Designing a nanobody against a Myxococcia FHA domain-containing protein

The surface this nanobody is modelled to cover is a patch of strands and adjoining loops on an FHA domain-containing protein from Myxococcia. All structures and binding outcomes here are predictions, with no experimental measurements behind them.

Target sequence: MKSFLVSQLARTYPGAGGAAGPEAFVRAHPHAWVLWEPGAWRPPGKSTTTVVALPQVAADARAGEALALALEGRPDAPGRVRLGRAPECELVINDGTLSSVHLLFLREPGGAPGGGWTVRDGGSRNGSWLDGVRLAPGQPQALASGARLQAAQVSLTFYTPEGLLERLRGVAAPRP

Starting nanobody: EVQLVESGGGLVQAGGSLRLSCVASGISFISDDLAWYRQPPGNERDWVATIFDTSPWYADSVKGRFTVSRDNAKNTLYLQMNSLEPEDTATYYCWDYDKEIWGQGTLVTVSS

Predicted structure:
């Protein structure tokens, strides 16, 4: 699983800077993304909330930055991603408010790596919401780029590769 | 190659029951997340039920009437369909989310 600070991606792929920048981003990252939004996320340490499966957080990471997570399954199950506290999940978020398997992301039949994903609540204790609407357990909901998910106290945003690139342009927008 | 083969479809009277099977050959789907979809005549495929790990989930239109289950020893996914209605008439397909493959389909016709 790949993870990046949004600020690191913005510095690596300056949005409107050059023709190679935007196309290079989508070529390097054709998969969909889940951003763990600012809030309860903390840099790795001895505290309660850590990103266990994502060892590549920059040493100067600060509280309040978004963390971009690649939405990619295992090689033998590329269209299935579980998110939760359990170490068996493809996206492990060590937050005490999450269930062991809180969200299930499935690439629907005919979907591409960057799109065609649905999300389901996995029978979570504390609930899940998509764009403010409660998810019924096990019911599939299609994900559009920019869709906002709330899993217990964890705030997430889904992006296509193109959608994340647009978000990066907002972060990297130069000031004279 | 991996194949999924559905069976158990047929003609049944309204109020009747059928059990569908989906058998994997050439590979195991024991740990996979599996689903049933159906395609009514002239319509798009609709989700019916999913089983992930041991937890079954159902579309609202079939909840309480249909039961999805698996028998890992037989490498088989089942759909028990009770209290069938004419609106349940469709070709039923199994889907493997992990391997991203369809079964070939089995036709269920519910007559009044």
């Amino acid at each position: 699983m790949k993870s990046f600070l949004v600020s690191q991606l913005a510095r690596t792929y300056p949005g409107a800077g050059g023709a190679a920048g935007p196309e290079a981003f989508v070529r390097a990252h054709p998969h969909a993304w889940v951003l763990w939004e600012p809030g309860a996320w903390r840099p790795p340490g001895k505290s309660t909330t850590t990103v266990v499966a994502l060892p590549q957080v920059a040493a100067d990471a600060r509280a309040g930055e978004a963390l971009a997570l690649a939405l990619e399954g295992r090689p033998d199950a590329p269209g299935r991603v579980r998110l939760g506290r359990a170490p068996e999940c493809e996206l492990v978020i060590n937050d005490g408010t999450l269930s062991s398997v809180h969200l299930l992301f499935l690439r629907e039949p005919g979907g591409a790596p960057g799109g065609g994903w649905t999300v389901r609540d996995g029978g979570s204790r504390n609930g899940s919401w998509l764009d403010g609407v409660r998810l019924a357990p096990g019911q599939p909901q299609a994900l559009a780029s920019g869709a906002r998910l709330q899993a217990a106290q964890v705030s997430l945003t889904f992006y296509t590769p193109e959608g994340l690139l647009e978000r990066l342009r907002g972060v990297a927008a130069p000031r004279p | 190659e991996v194949q999924l083969v559905e069976s158990g479809g047929g003609l049944v009277q309204a109020g009747g029951s059928l059990r569908l099977s989906c058998v994997a050959s050439g590979i195991s789907f024991i740990s996979d997340d599996l689903a049933w979809y159906r395609q009514p005549p002239g319509n798009e495929r609709d989700w019916v039920a999913t089983i992930f790990d041991t937890s079954p989930w159902y579309a609202d239109s079939v909840k309480g009437r249909f039961t999805v289950s698996r028998d890992n020893a037989k490498n088989t996914l089942y759909l028990q369909m009770n209290s069938l209605e004419p609106e349940d008439t469709a070709t039923y397909y199994c889907w493997d989310y992990d391997k991203e493959i369809w079964g070939q389909g089995t036709l269920v016709t519910v007559s009044s």

Residues are numbered sequentially along each chain, not by an antibody scheme. Every mutation is in the binder, and each design is made from the running best and compared with it. At first that is the starting nanobody, which cannot be reliably placed on the target.

Q: What is the expected binding outcome of W95Y?

A: Probably diminished binding. Tyrosine keeps this CDR3 position aromatic but offers a smaller ring surface. Neither version has a dependable pose, so contacts cannot explain the loss.

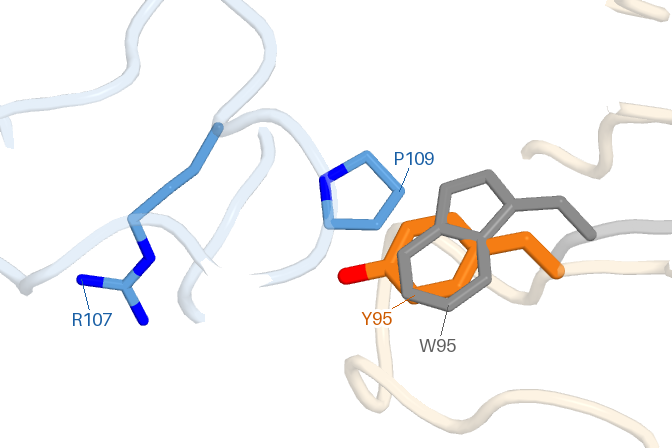
W95Y near target R107 and P109, with the old side chain gray, the new one orange and target residues blue. In every panel, a dashed line is a polar contact in that particular model; a bond that most other predictions lack is treated as absent in the text.

Q: True or false: with W57R, the binder no longer binds the target as well as the running best.

A: True, it is predicted to bind less well. A flexible, positive side chain replaces a broad aromatic one in CDR2. The placement remains uncertain, and so does the cause.

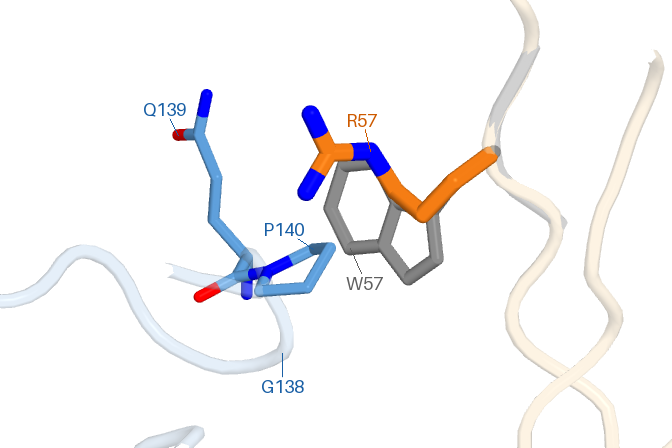
W57R near target G138, Q139 and P140, with the old binder laid onto the new pose.

Q: Is binding to the target diminished in the W95F variant?

A: Yes, modelled binding is diminished, again without a trustworthy pose. Both smaller aromatics fall short at binder position 95, suggesting that tryptophan's size or its ring NH matters.

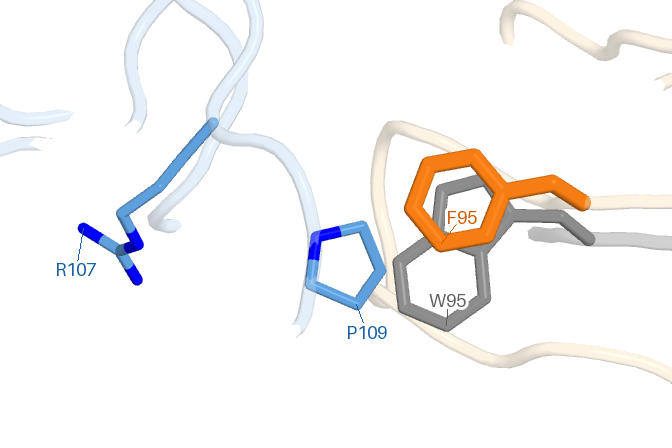
W95F near target R107 and P109.

Q: If the W57F/D98E variant were made, would it lose grip on the target?

A: Yes, its grip is expected to loosen. The CDR2 ring shrinks while an acidic CDR3 side chain lengthens. No reliable contacts emerge, and this design cannot separate the two effects.

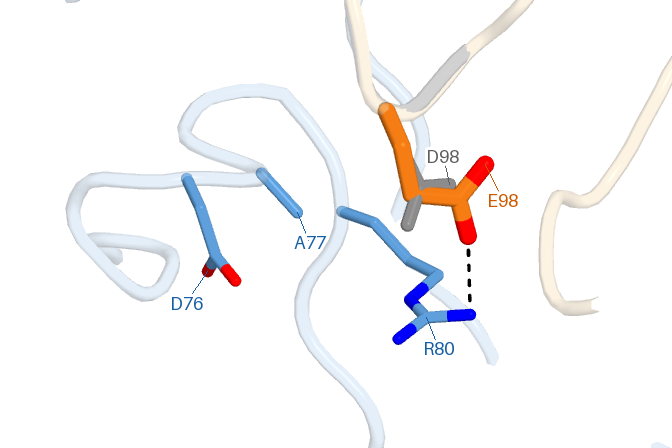
D98E near target D76, A77 and R80.

Q: True or false: the W57Y variant binds the target less tightly than the running best does.

A: False; predicted binding is roughly equal. The pose is still unresolved, but binder position 57 accepts tyrosine better than arginine, perhaps because it stays aromatic. The mutation is not kept.

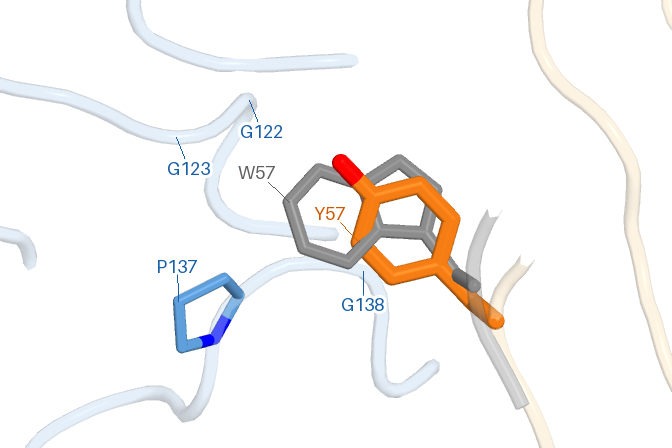
W57Y near target G122, G123, P137 and G138.

Q: What is the expected binding outcome of D98E alone?

A: Probably diminished binding. Glutamate holds the same negative charge one carbon farther out, with no dependable contacts to show why that hurts. The starting nanobody remains the running best.

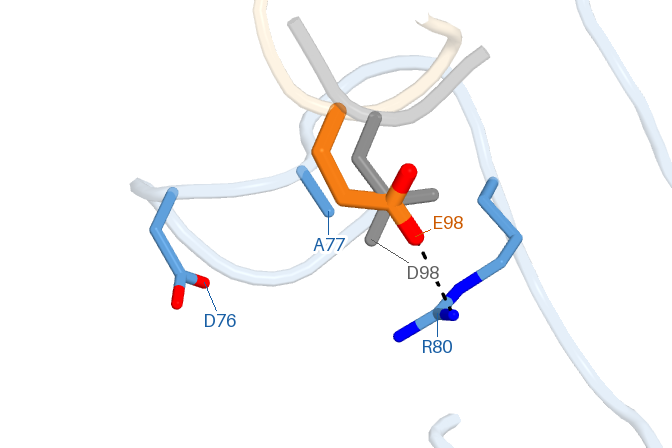
D98E beside target D76, A77 and R80.

Q: True or false: with E100L, the binder no longer binds as well as the running best.

A: False; it is predicted to bind better. The nanobody now takes a credible pose, with its CDR3 L100 resting against target P78, G79 and R107. Leucine plausibly suits the proline ring and the hydrocarbon stretch of the arginine better than a charged glutamate does. E100L is carried forward.

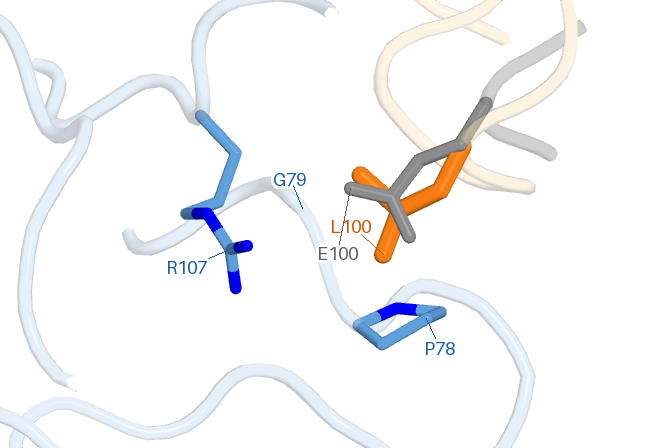
E100L near target P78, G79 and R107.

Q: Is binding diminished in the Y58E variant?

A: No, computed binding is about the same. In CDR2, the backbone of binder Y58 hydrogen-bonds to target Q139, whereas E58 makes no consistent contact. The tyrosine ring appears dispensable, but the running best stays as it is.

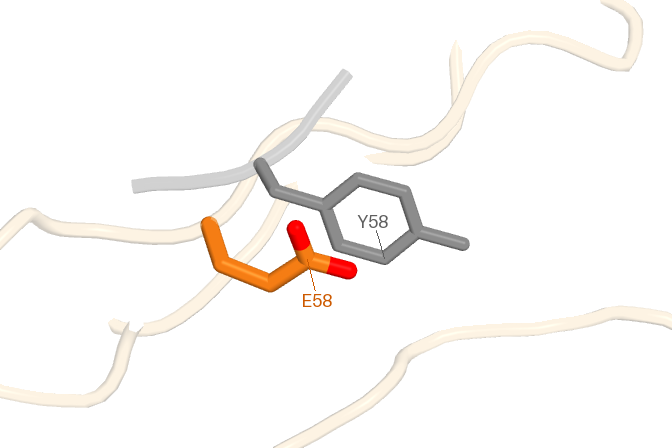
Y58E, with no target residue close enough to be drawn.

Q: If the D98L variant were made, would it lose grip on the target?

A: No, its grip is predicted to tighten greatly. Binder D98 touches target A77 and forms a salt bridge with target R80, while L98 lies against both. Giving up a salt bridge can pay, because charged groups must shed water to pair, and nonpolar contact seems worth more here. D98L joins E100L in the running best.

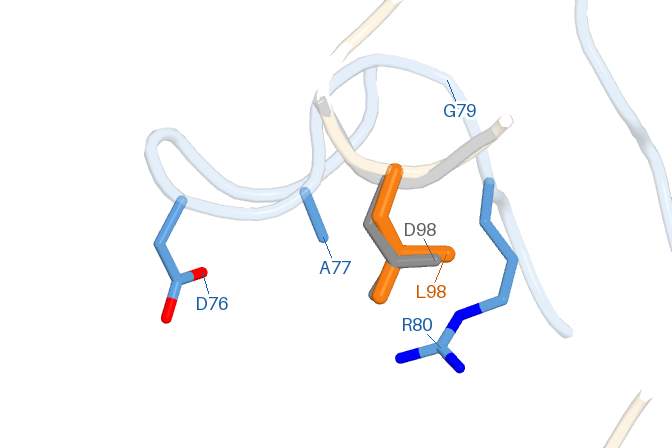
D98L near target D76, A77, G79 and R80.

Q: True or false: the F52W variant binds less tightly than the running best does.

A: True, it binds far less tightly in the prediction. Binder F52, in CDR2, leans on target L104. Tryptophan keeps that contact and also reaches target G122, so the contacts alone do not explain the drop. The larger ring may fit awkwardly.

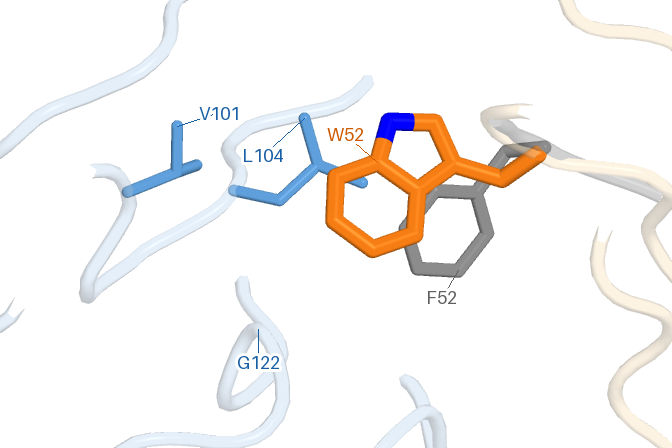
F52W near target V101, L104 and G122.

Q: What is the expected binding outcome of W57F/L98I?

A: Probably greatly diminished binding. In the running best, W57 meets target P137 and G138, and L98 meets target A77 and R80. The variant can no longer be placed with confidence. The smaller ring, isoleucine's branching near the backbone, or both could be responsible.

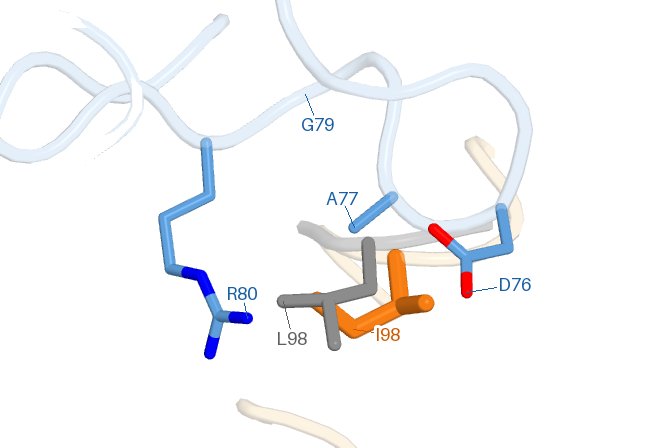
L98I near target D76, A77, G79 and R80.

Q: True or false: with F52G, the binder no longer binds as well as the running best.

A: True, it is expected to bind far less well. Glycine removes the ring that covers target L104, and the pose becomes uncertain. Lost nonpolar contact and a more flexible CDR2 are both plausible causes. Taken with F52W, this suggests a narrow size preference.

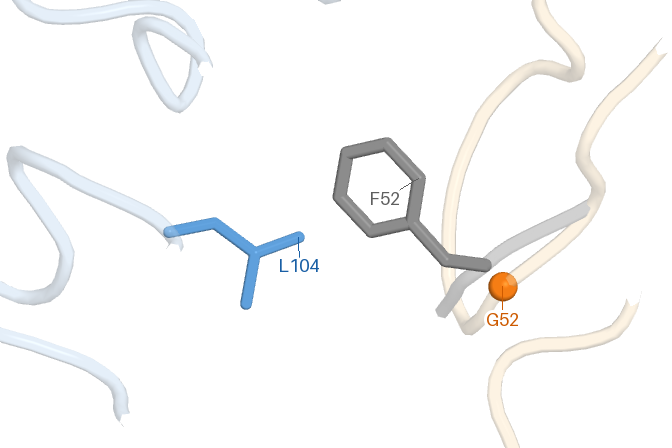
F52G near target L104.

Q: Is binding diminished in the L98D/L100M variant?

A: Yes, predicted binding is sharply diminished. The binder's two leucines cover target A77 through R80 and R107, and their replacements leave no reliable pose. L98D undoes an earlier large gain and probably contributes, but methionine's own effect is not isolated.

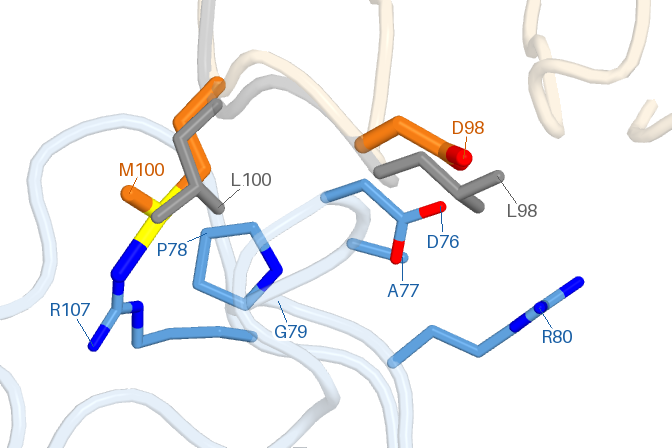
L98D/L100M near target D76, A77, P78, G79, R80 and R107.

Q: If the F52Y/Y58E variant were made, would it lose grip on the target?

A: No, its modelled grip tightens. Binder Y52 sits against target L104 as phenylalanine does, and E58 this time retains the backbone hydrogen bond to target Q139. Binder W57 also gains contact with target R120.

Tyrosine preserves the single ring that seems to fit position 52. Y58E alone makes little difference in an earlier running best, which hints at F52Y as the source of the gain, but the two may act together. Both are carried forward.

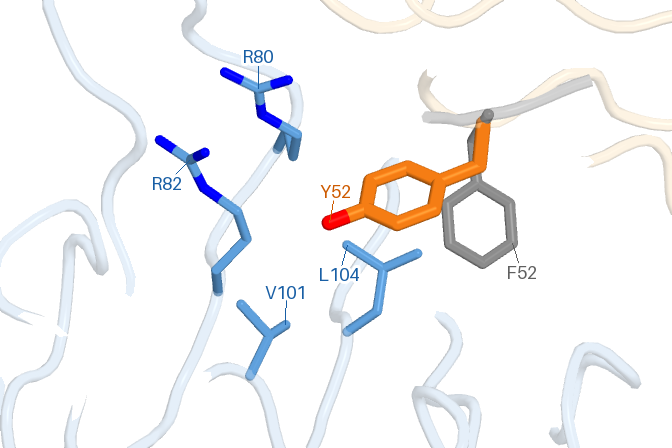
F52Y near target R80, R82, V101 and L104.

Q: True or false: the T50P variant binds less tightly than the running best does.

A: True, computed binding is far weaker. Binder T50, in CDR2, hydrogen-bonds to target R120, and with proline there is no dependable placement. Proline lacks both a hydroxyl and a backbone NH, so it may cost that bond and disturb the local fold.

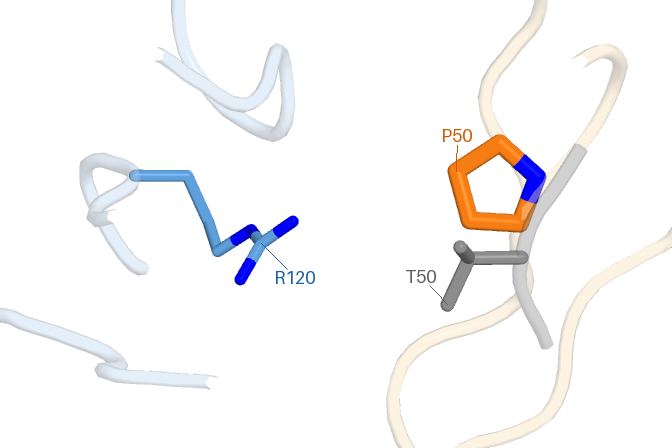
T50P near target R120.

Q: What is the expected binding outcome of Y97Q/L100R?

A: Probably much diminished binding. Binder Y97, in CDR3, pairs backbone to backbone with target G79, lies against target L106 and R107, and hydrogen-bonds to target R120. Binder L100 covers target P78, G79 and R107. With both replaced, the pose is in doubt. Losing the ring could hurt, as could bringing a positive charge near target R107, but neither is tested alone.

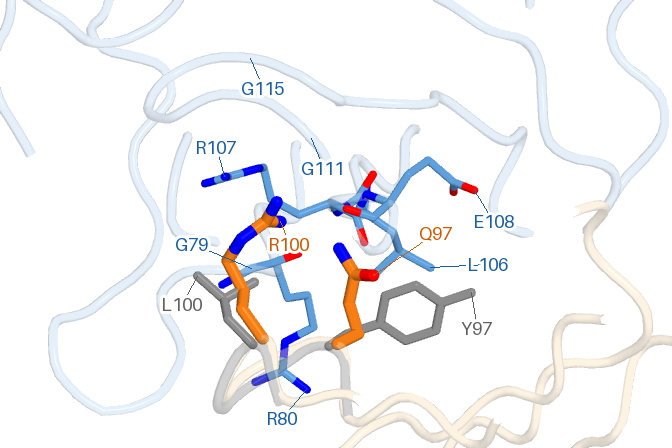
Y97Q/L100R laid onto the earlier design's pose, near target residues including G79, R80, L106, R107 and E108.

Q: True or false: with L100Y, the binder no longer binds as well as the running best.

A: True, it is predicted to bind far less well. Tyrosine gives up leucine's contact with target P78 and G79. It lies along target R107 and E108, hydrogen-bonding to both backbones and to the arginine side chain. Elsewhere, binder Y52 gains contact with target R82, and binder W57 with target G122.

However, binder W95 loses its hydrogen bond to the target R107 backbone and its contact with target E108. Tyrosine may be competing with W95 for the same partners, so its new bonds need not add up to a gain.

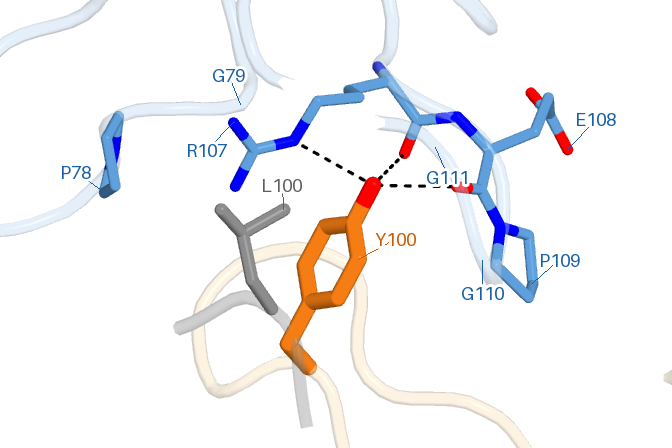
L100Y near target P78, G79 and R107 through G111.

The overall best design is F52Y/Y58E/D98L/E100L. It is predicted to bind far better than the starting nanobody, with a confidently modelled interface.

Final nanobody: EVQLVESGGGLVQAGGSLRLSCVASGISFISDDLAWYRQPPGNERDWVATIYDTSPWEADSVKGRFTVSRDNAKNTLYLQMNSLEPEDTATYYCWDYLKLIWGQGTLVTVSS

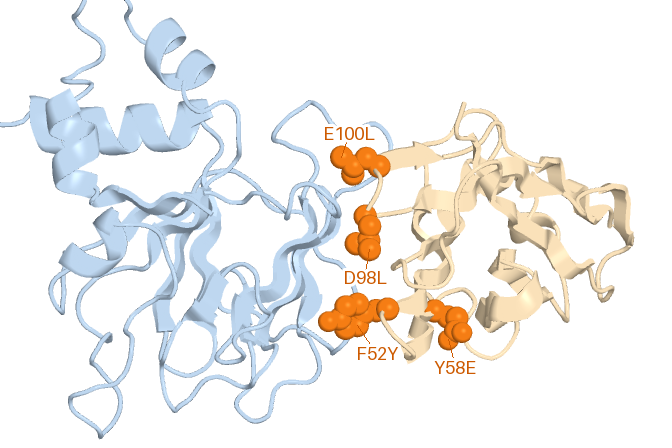
The whole final complex, with the target pale blue, the binder pale orange and the side chains of F52Y/Y58E/D98L/E100L as orange spheres.

The predictions favor leucine at binder positions 98 and 100, covering target A77 through R80 and R107. Despite those arginines, leucine beats the starting acidic residue at each position. Nearby, binder W95 hydrogen-bonds to the target R107 backbone and rests on target E108 and P109, while binder Y97 supplies both a ring surface and hydrogen bonds.

In CDR2, the favored design has a single aromatic ring at 52 against target L104, threonine at 50 bonding to target R120, and an aromatic at 57. Position 58 acts through its backbone and accepts tyrosine or glutamate. Binder D33 forms a salt bridge with target R80, framework Y37, R45 and W102 gather around target P109, and framework W47 meets target R120, Q139 and P140, though none of these binder positions is varied.

The predictions argue against shrinking binder W95, and against proline at 50, glycine or tryptophan at 52, arginine at 57, glutamate at 98 and tyrosine at 100. On this surface, they favor side chains of fitting size and shape over those that merely add contacts or offer an opposite charge.